Interviewer: The target is Topoisomerase II, or possibly one domain of it: MRMTASLLMANPRDEEEDDMALLCCHGTAGEMFLMTRFPDEEELEITLGEEPYLLRDLKVTLSAKRLLVEVAARDADVFGGDDVLEIEHASDGADRAEIEETLRILLAGVGTLEIN

The starting nanobody is: EVQLVESGGGLVQPGGSLRLSCAASGFSVSSSLVGWFRQAPGQEREFVALILGIKGATDYSDSAKGRFTISRDNAKNTVYLQMNSLKPEDTGVYFCAAILLIPRRLPLGPWLYWGQGTQVTVSS

The predicted pose of the binder on its target:
Amino acid sequence: MRMTASLLMANPRDEEEDDMALLCCHGTAGEMFLMTRFPDEEELEITLGEEPYLLRDLKVTLSAKRLLVEVAARDADVFGGDDVLEIEHASDGADRAEIEETLRILLAGVGTLEIN
Amino acid sequence: EVQLVESGGGLVQPGGSLRLSCAASGFSVSSSLVGWFRQAPGQEREFVALILGIKGATDYSDSAKGRFTISRDNAKNTVYLQMNSLKPEDTGVYFCAAILLIPRRLPLGPWLYWGQGTQVTVSS
């Protein structure tokens, strides 16, 4: 599955929501992708559209123009049967650094993060 | 109880302006994604604008860019859509919608909530 980000926003710690880490992507075709995690929990919640999923064993790759989210085959329902979501983005500078920090928090102990 | 109540719709001439309001209760607009959508008769709902999270990041559809501005007042828990340079093709029912960014902490049920809509009519 592919989408193009019109907005890619990250918050490593939302103090108003019990320090939740959040990554949110709004796509140019109206897609909504969310990754959320509360501190000290071992669960990552992913939402694409209206259905949340608790996932483990995923791989996320962040590069200058792409964010890849690869899930285990058993979890492909989160992407409508695909085991990869590919997001084109144009995040840079301080936004990029905040996205990296947030992804490290989201994936700790539940997945792997590759920064290119 | 999560509620979204739209207001500010009306009849306006082309080139005119309107300000829509979305009064929210049961959740904080500063910790949510809140958006405006519109629907013309016989058409699908289409995205107009959104405002997201503590930082208040915004996004707009191509048709809204440069003419519409989404904003919020956290003290009033209200999100606004300022619509300028209105055109007949902007006519429709405008809905406020919210995604609560902590779906796990809500009762079983939808995490996407819709208001009732407010009519905007742009007519010469």
């Amino acid at each position: 599955m592919r989408m193009t980000a019109s907005l890619l926003m990250a918050n490593p710690r939302d103090e108003e929501e019990d320090d939740m880490a959040l990554l949110c992507c709004h796509g140019t075709a109206g897609e909504m992708f969310l990754m959320t995690r509360f501190p000290d929990e071992e669960e990552l919640e992913i939402t694409l559209g209206e259905e949340p999923y608790l996932l483990r064993d995923l791989k996320v790759t962040l590069s200058a123009k792409r964010l890849l989210v690869e899930v285990a085959a058993r979890d492909a329902d989160v992407f409508g049967g695909d085991d990869v979501l590919e997001i084109e983005h144009a995040s840079d500078g301080a936004d990029r650094a905040e996205i990296e920090e947030t992804l490290r928090i989201l994936l700790a102990g539940v997945g792997t993060l590759e920064i290119n | 109880e999560v509620q979204l109540v739209e207001s500010g719709g009306g009849l306006v001439q082309p080139g005119g302006s309107l300000r829509l309001s979305c009064a929210a209760s049961g959740f904080s607009v500063s910790s949510s994604l809140v958006g405006w959508f519109r629907q013309a008769p016989g058409q699908e709902r289409e995205f107009v604008a959104l405002i997201l999270g503590i930082k208040g990041a915004t996004d707009y559809s191509d048709s809204a860019k440069g003419r519409f501005t989404i904003s919020r007042d956290n003290a009033k828990n209200t999100v606004y859509l300022q619509m300028n340079s209105l055109k007949p093709e902007d006519t429709g029912v405008y809905f406020c919608a919210a995604i609560l960014l902590i779906p796990r902490r809500l009762p079983l049920g939808p995490w996407l909530y819709w208001g009732q809509g407010t009519q905007v009519t742009v007519s010469s």

Where do they meet?

Designer: The binder covers target strands bearing L7, M9, C24, H26, M32 and L34, and reaches the acidic loop residues E16, E17 and E41. Numbering is sequential along each chain, with no antibody scheme. The structures and the binding outcomes drawn from them are computed, not measured.

Interviewer: Each variant builds on the reference, the best design so far. How does R to F at position 105 change affinity?

Designer: It is predicted to stay about the same. This CDR3 arginine only grazes target F38, and phenylalanine finds no steady partner. The reference keeps R105.

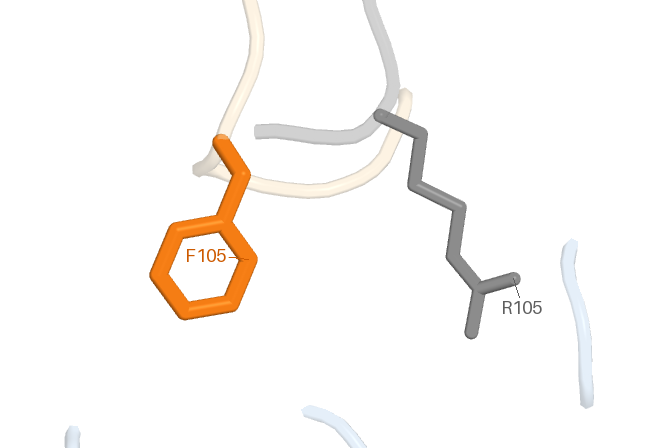
R to F at position 105, old binder overlaid on the new pose, with the old side chain gray, the new orange, and no target residue (blue elsewhere) near enough to draw. In every panel, a dashed line is a polar contact in that particular model; the text goes by what most predictions agree on, which may be fewer bonds.

Interviewer: Does L to I at position 33, in CDR1, make it bind better?

Designer: Yes, predicted binding rises sharply, and this becomes the reference. Leucine rests against target M32, while isoleucine lightly touches C24, M32 and L34. Binder I54 gains contacts with target N11 and D14, and binder K55 hydrogen-bonds to the target's A10 backbone. Branching nearer the backbone may let neighboring CDR2 settle better.

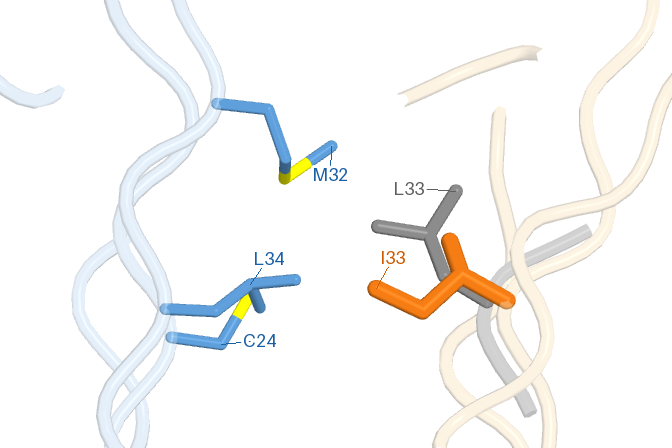
L to I at position 33, with target C24, M32 and L34.

Interviewer: How does P to G at position 103, with L to H at position 106, compare?

Designer: It is expected to match the reference, so neither CDR3 swap stays. Glycine brushes target F38 where proline has no steady contact, and histidine trades leucine's faint touch on target P52 for one on E45.

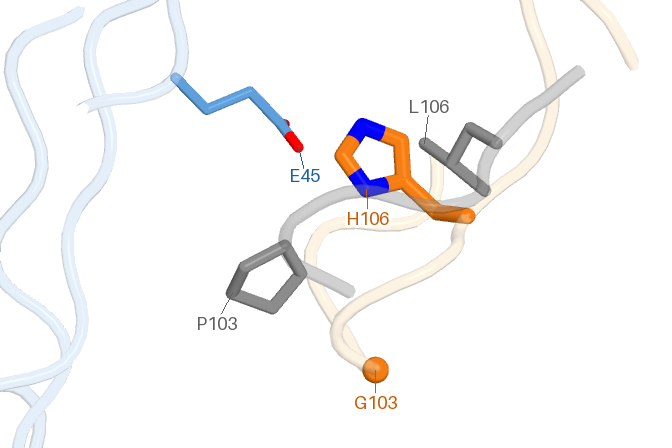
P to G at position 103 and L to H at position 106, old binder overlaid on the new pose, with target E45.

Interviewer: I to V at position 102: stronger or weaker?

Designer: Neither; the predictions are about equal. In the reference, this CDR3 isoleucine has no steady contact, and the smaller valine only skims target E17. The swap is not kept.

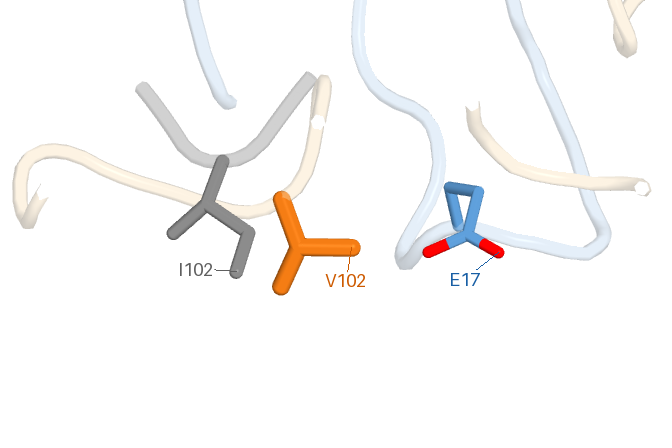
I to V at position 102, with target E17.

Interviewer: Does binding survive I to P at position 102 plus L to A at position 112?

Designer: Yes, and it is predicted to improve, so both enter the reference. Unlike isoleucine, proline nestles against target M20 and F38. Binder R104 gains a salt bridge to target E45 and contact with P52, though binder A57 leaves target L7. Position 112 has no steady contact either way. Proline's ring may brace CDR3 usefully, but neither swap is tested alone.

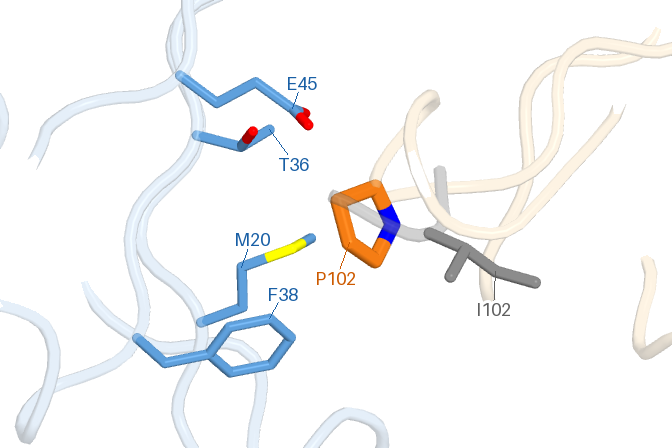
I to P at position 102, with target M20, T36, F38 and E45.

Interviewer: Does G to P at position 109 enhance binding?

Designer: No, modelled binding is essentially unaltered, and CDR3 keeps its glycine. A backbone hydrogen bond to target E50 gives way to light contact with G49 and E50. Binder A57 and P103 pick up target L7 and P52 respectively, perhaps compensating.

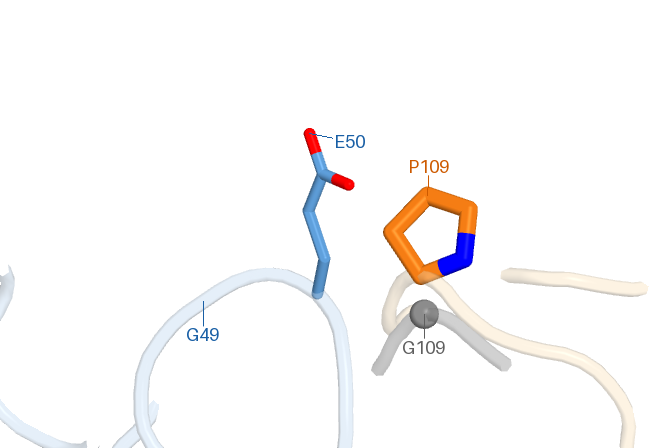
G to P at position 109, with target G49 and E50.

Interviewer: How do T to S at position 58 and P to M at position 103 together change affinity?

Designer: They leave predicted affinity about level, and neither stays. Either residue at 58, in CDR2, just brushes target L7. Methionine turns proline's glancing contacts into packing against target L34, T47 and P52, plus a backbone hydrogen bond to E45. However, binder K55 loses its bond to target A10, so gains and losses may cancel.

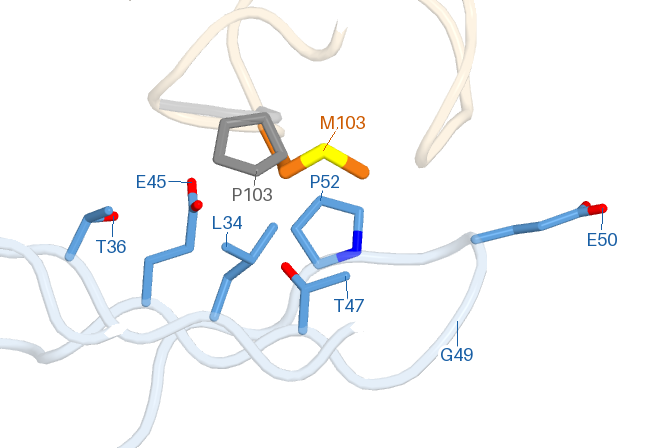
P to M at position 103, with target residues including L34, E45, T47 and P52.

Interviewer: Does P to Y at position 103 make it bind better?

Designer: No, it is predicted to bind worse, so proline stays. Proline skims target L34, T36, E45, T47 and P52; tyrosine skims only E45. Binder R104 also loses its salt bridge to target E45 and its packing against E45 and P52. Since glycine and methionine are tolerated in paired swaps, the bulky aromatic ring may be the problem.

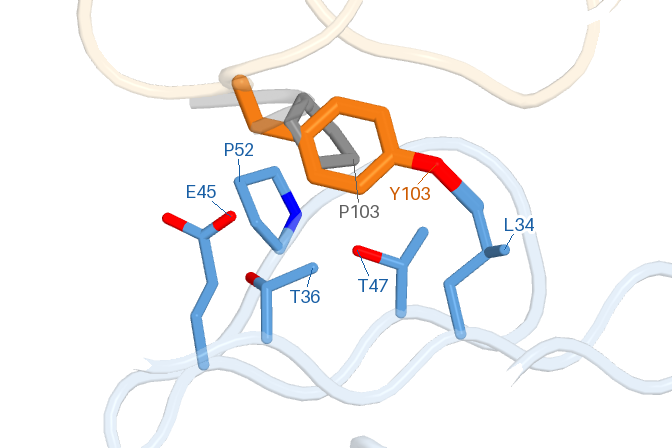
P to Y at position 103, with target L34, T36, E45, T47 and P52.

Interviewer: Evaluate T to E at position 58 with G to N at position 109.

Designer: The variant is predicted to match the reference, which stands. Position 58 still only grazes target L7. Asparagine loses glycine's backbone bond to target E50, while new packing elsewhere, including binder A57 against target L7 and M9, may offset that.

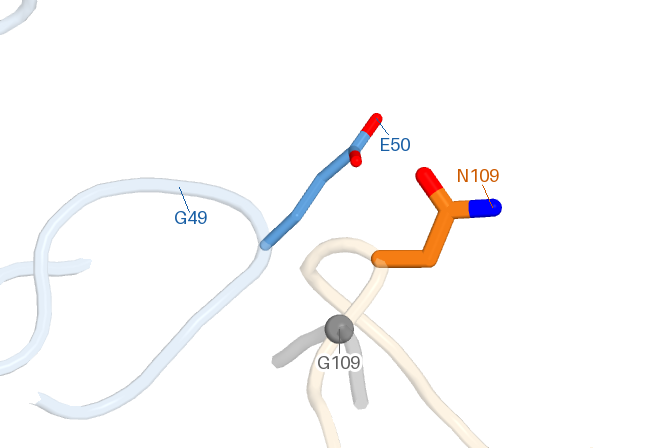
G to N at position 109, with target G49 and E50.

Interviewer: Stronger or weaker with L to V at position 52, in CDR2?

Designer: Stronger, by prediction, and this is the new reference. Valine keeps leucine's contacts with target M9 and C24. Binder I33 now sits against target M32 and L34, and binder K55 against target M9. The shorter hydrophobic side chain may let its neighbors approach the strands more closely.

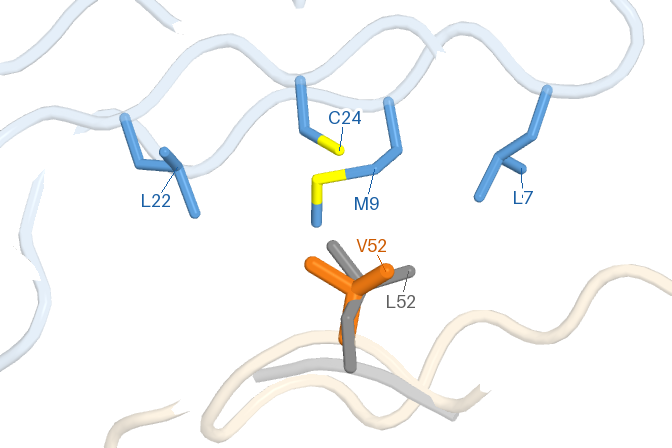
L to V at position 52, with target L7, M9, L22 and C24.

Interviewer: Does binding survive L to V at position 50 intact?

Designer: No, it is predicted to weaken, so CDR2 keeps L50. Both side chains lie against target H26. Binder L101 gains target M20, but binder S31, K55 and P102 lose contacts with target E17, M9 and T36 respectively. Leucine's length may help set the binder's angle.

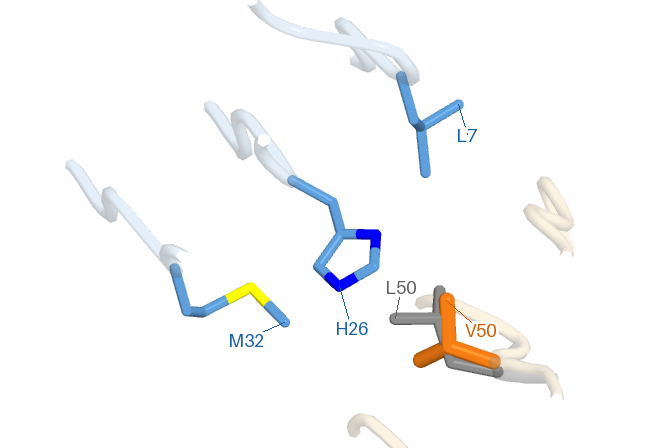
L to V at position 50, with target L7, H26 and M32.

Interviewer: Does I to V at position 54 enhance binding?

Designer: No, computed binding holds level. Both CDR2 residues lean on the target loop at D14 and E16, so the extra carbon seems dispensable. I54 stays.

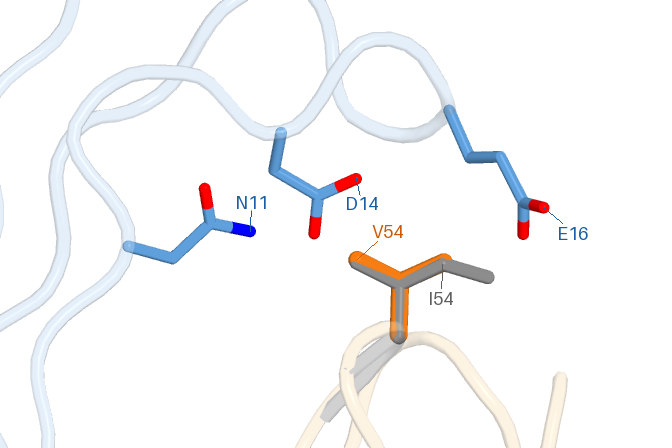
I to V at position 54, with target N11, D14 and E16.

Interviewer: What does P to A at position 110 do to affinity?

Designer: Little change is expected, and CDR3 keeps P110. Proline's packing against target E50 is exchanged for a backbone hydrogen bond with G49, apparently an even trade.

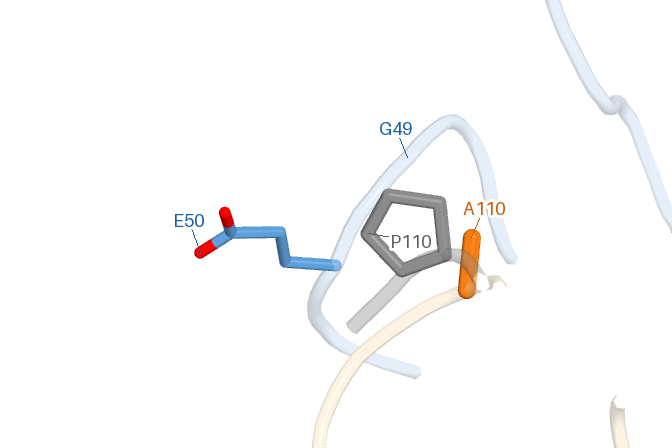
P to A at position 110, with target G49 and E50.

Interviewer: Is binding better with L to E at position 108 and G to P at position 109?

Designer: No, predicted binding stays about the same, and neither is kept. Glutamate loses leucine's faint touch on target E50, while proline replaces glycine's backbone bond to E50 with packing.

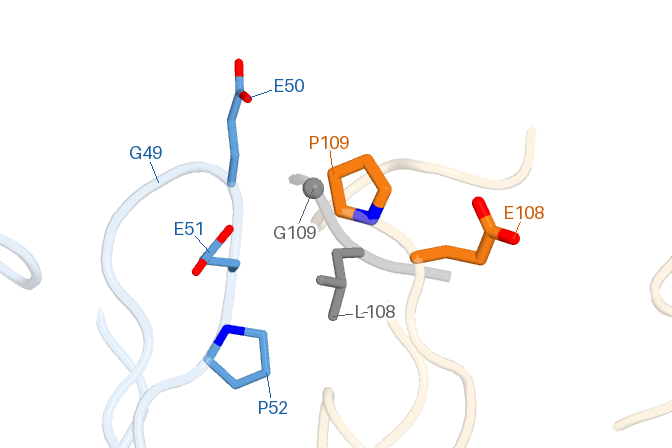
L to E at position 108 and G to P at position 109, with target G49, E50, E51 and P52.

Interviewer: How does I to T at position 54 compare with the reference?

Designer: It is modelled as a match, so isoleucine remains. Threonine preserves the packing against target D14 and E16 and adds a hydrogen bond to D14, as suits a hydroxyl near acids. Binder R104 loses target P52, though, and binder R105 loses a salt bridge to target E17.

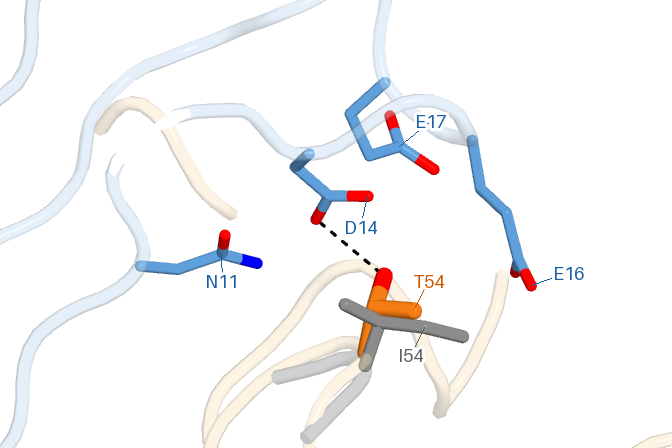
I to T at position 54, with target N11, D14, E16 and E17.

Interviewer: L to P at position 108: stronger or weaker?

Designer: About equal in the prediction. Both residues barely reach target E50, suggesting this CDR3 side chain contributes little. Leucine stays.

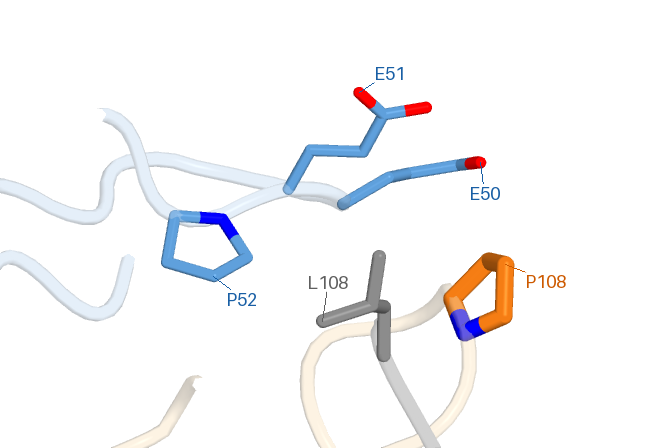
L to P at position 108, with target E50, E51 and P52.

Interviewer: Does binding survive R to Y at position 105?

Designer: Yes, it is predicted to hold about level, and R105 stays. Arginine's salt bridge to target E17 disappears and tyrosine makes no lasting contact, so that bridge seems to count for little.

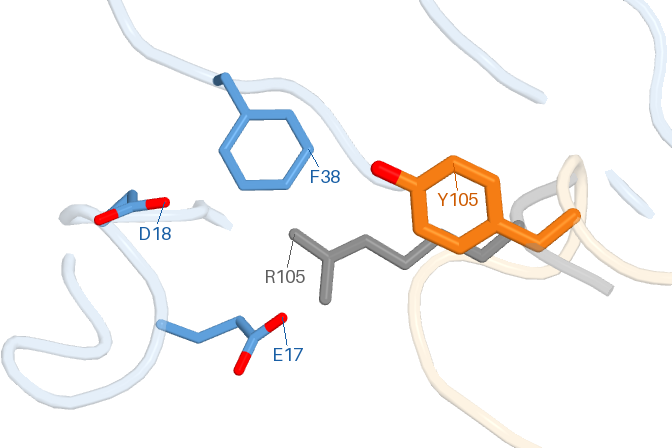
R to Y at position 105, with target E17, D18 and F38.

Interviewer: Does T to W at position 58 enhance binding?

Designer: No, expected binding is much the same, and T58 remains. Like threonine, tryptophan hardly touches target L7, so its bulk probably lies outside the interface.

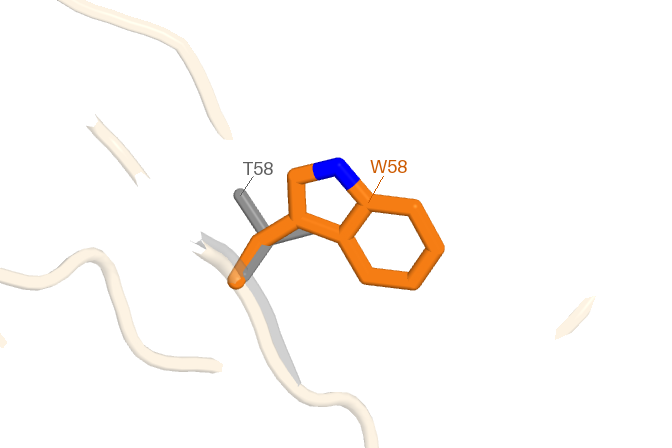
T to W at position 58, with no target residue near enough to draw.

Interviewer: Which design ranks best overall?

Designer: The one carrying I33, V52, P102 and A112, predicted to bind far better than the start: EVQLVESGGGLVQPGGSLRLSCAASGFSVSSSIVGWFRQAPGQEREFVALIVGIKGATDYSDSAKGRFTISRDNAKNTVYLQMNSLKPEDTGVYFCAAILLPPRRLPLGPWAYWGQGTQVTVSS

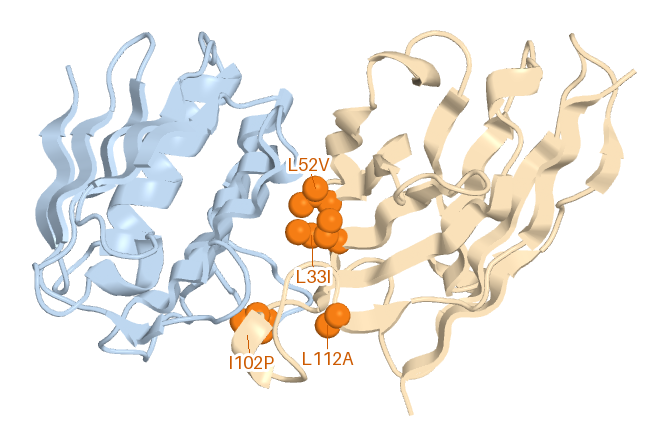
The final complex, target pale blue and binder pale orange, with side chains that differ from the start as orange spheres.

Interviewer: What does this target want from a binder?

Designer: The predictions favor carefully sized hydrophobic side chains over its strands: binder I33 against target M32 and L34, a compact V52 against target M9 and C24, and the longer L50 against target H26. In CDR3 they favor P102 against target M20, T36 and F38, though its benefit is seen only alongside A112.

Polar contacts surround that core. Binder R104 pairs with target E41 and E45, binder K55 with target E98 and the A10 backbone, and binder D59 with target S6 and H26, although no swap tests these directly.

Binder positions 54, 58, 105, 106 and 108 to 110 tolerate the swaps tried without predicted gain. The predictions favor avoiding leucine at 33 and 52, valine at 50 and tyrosine at 103.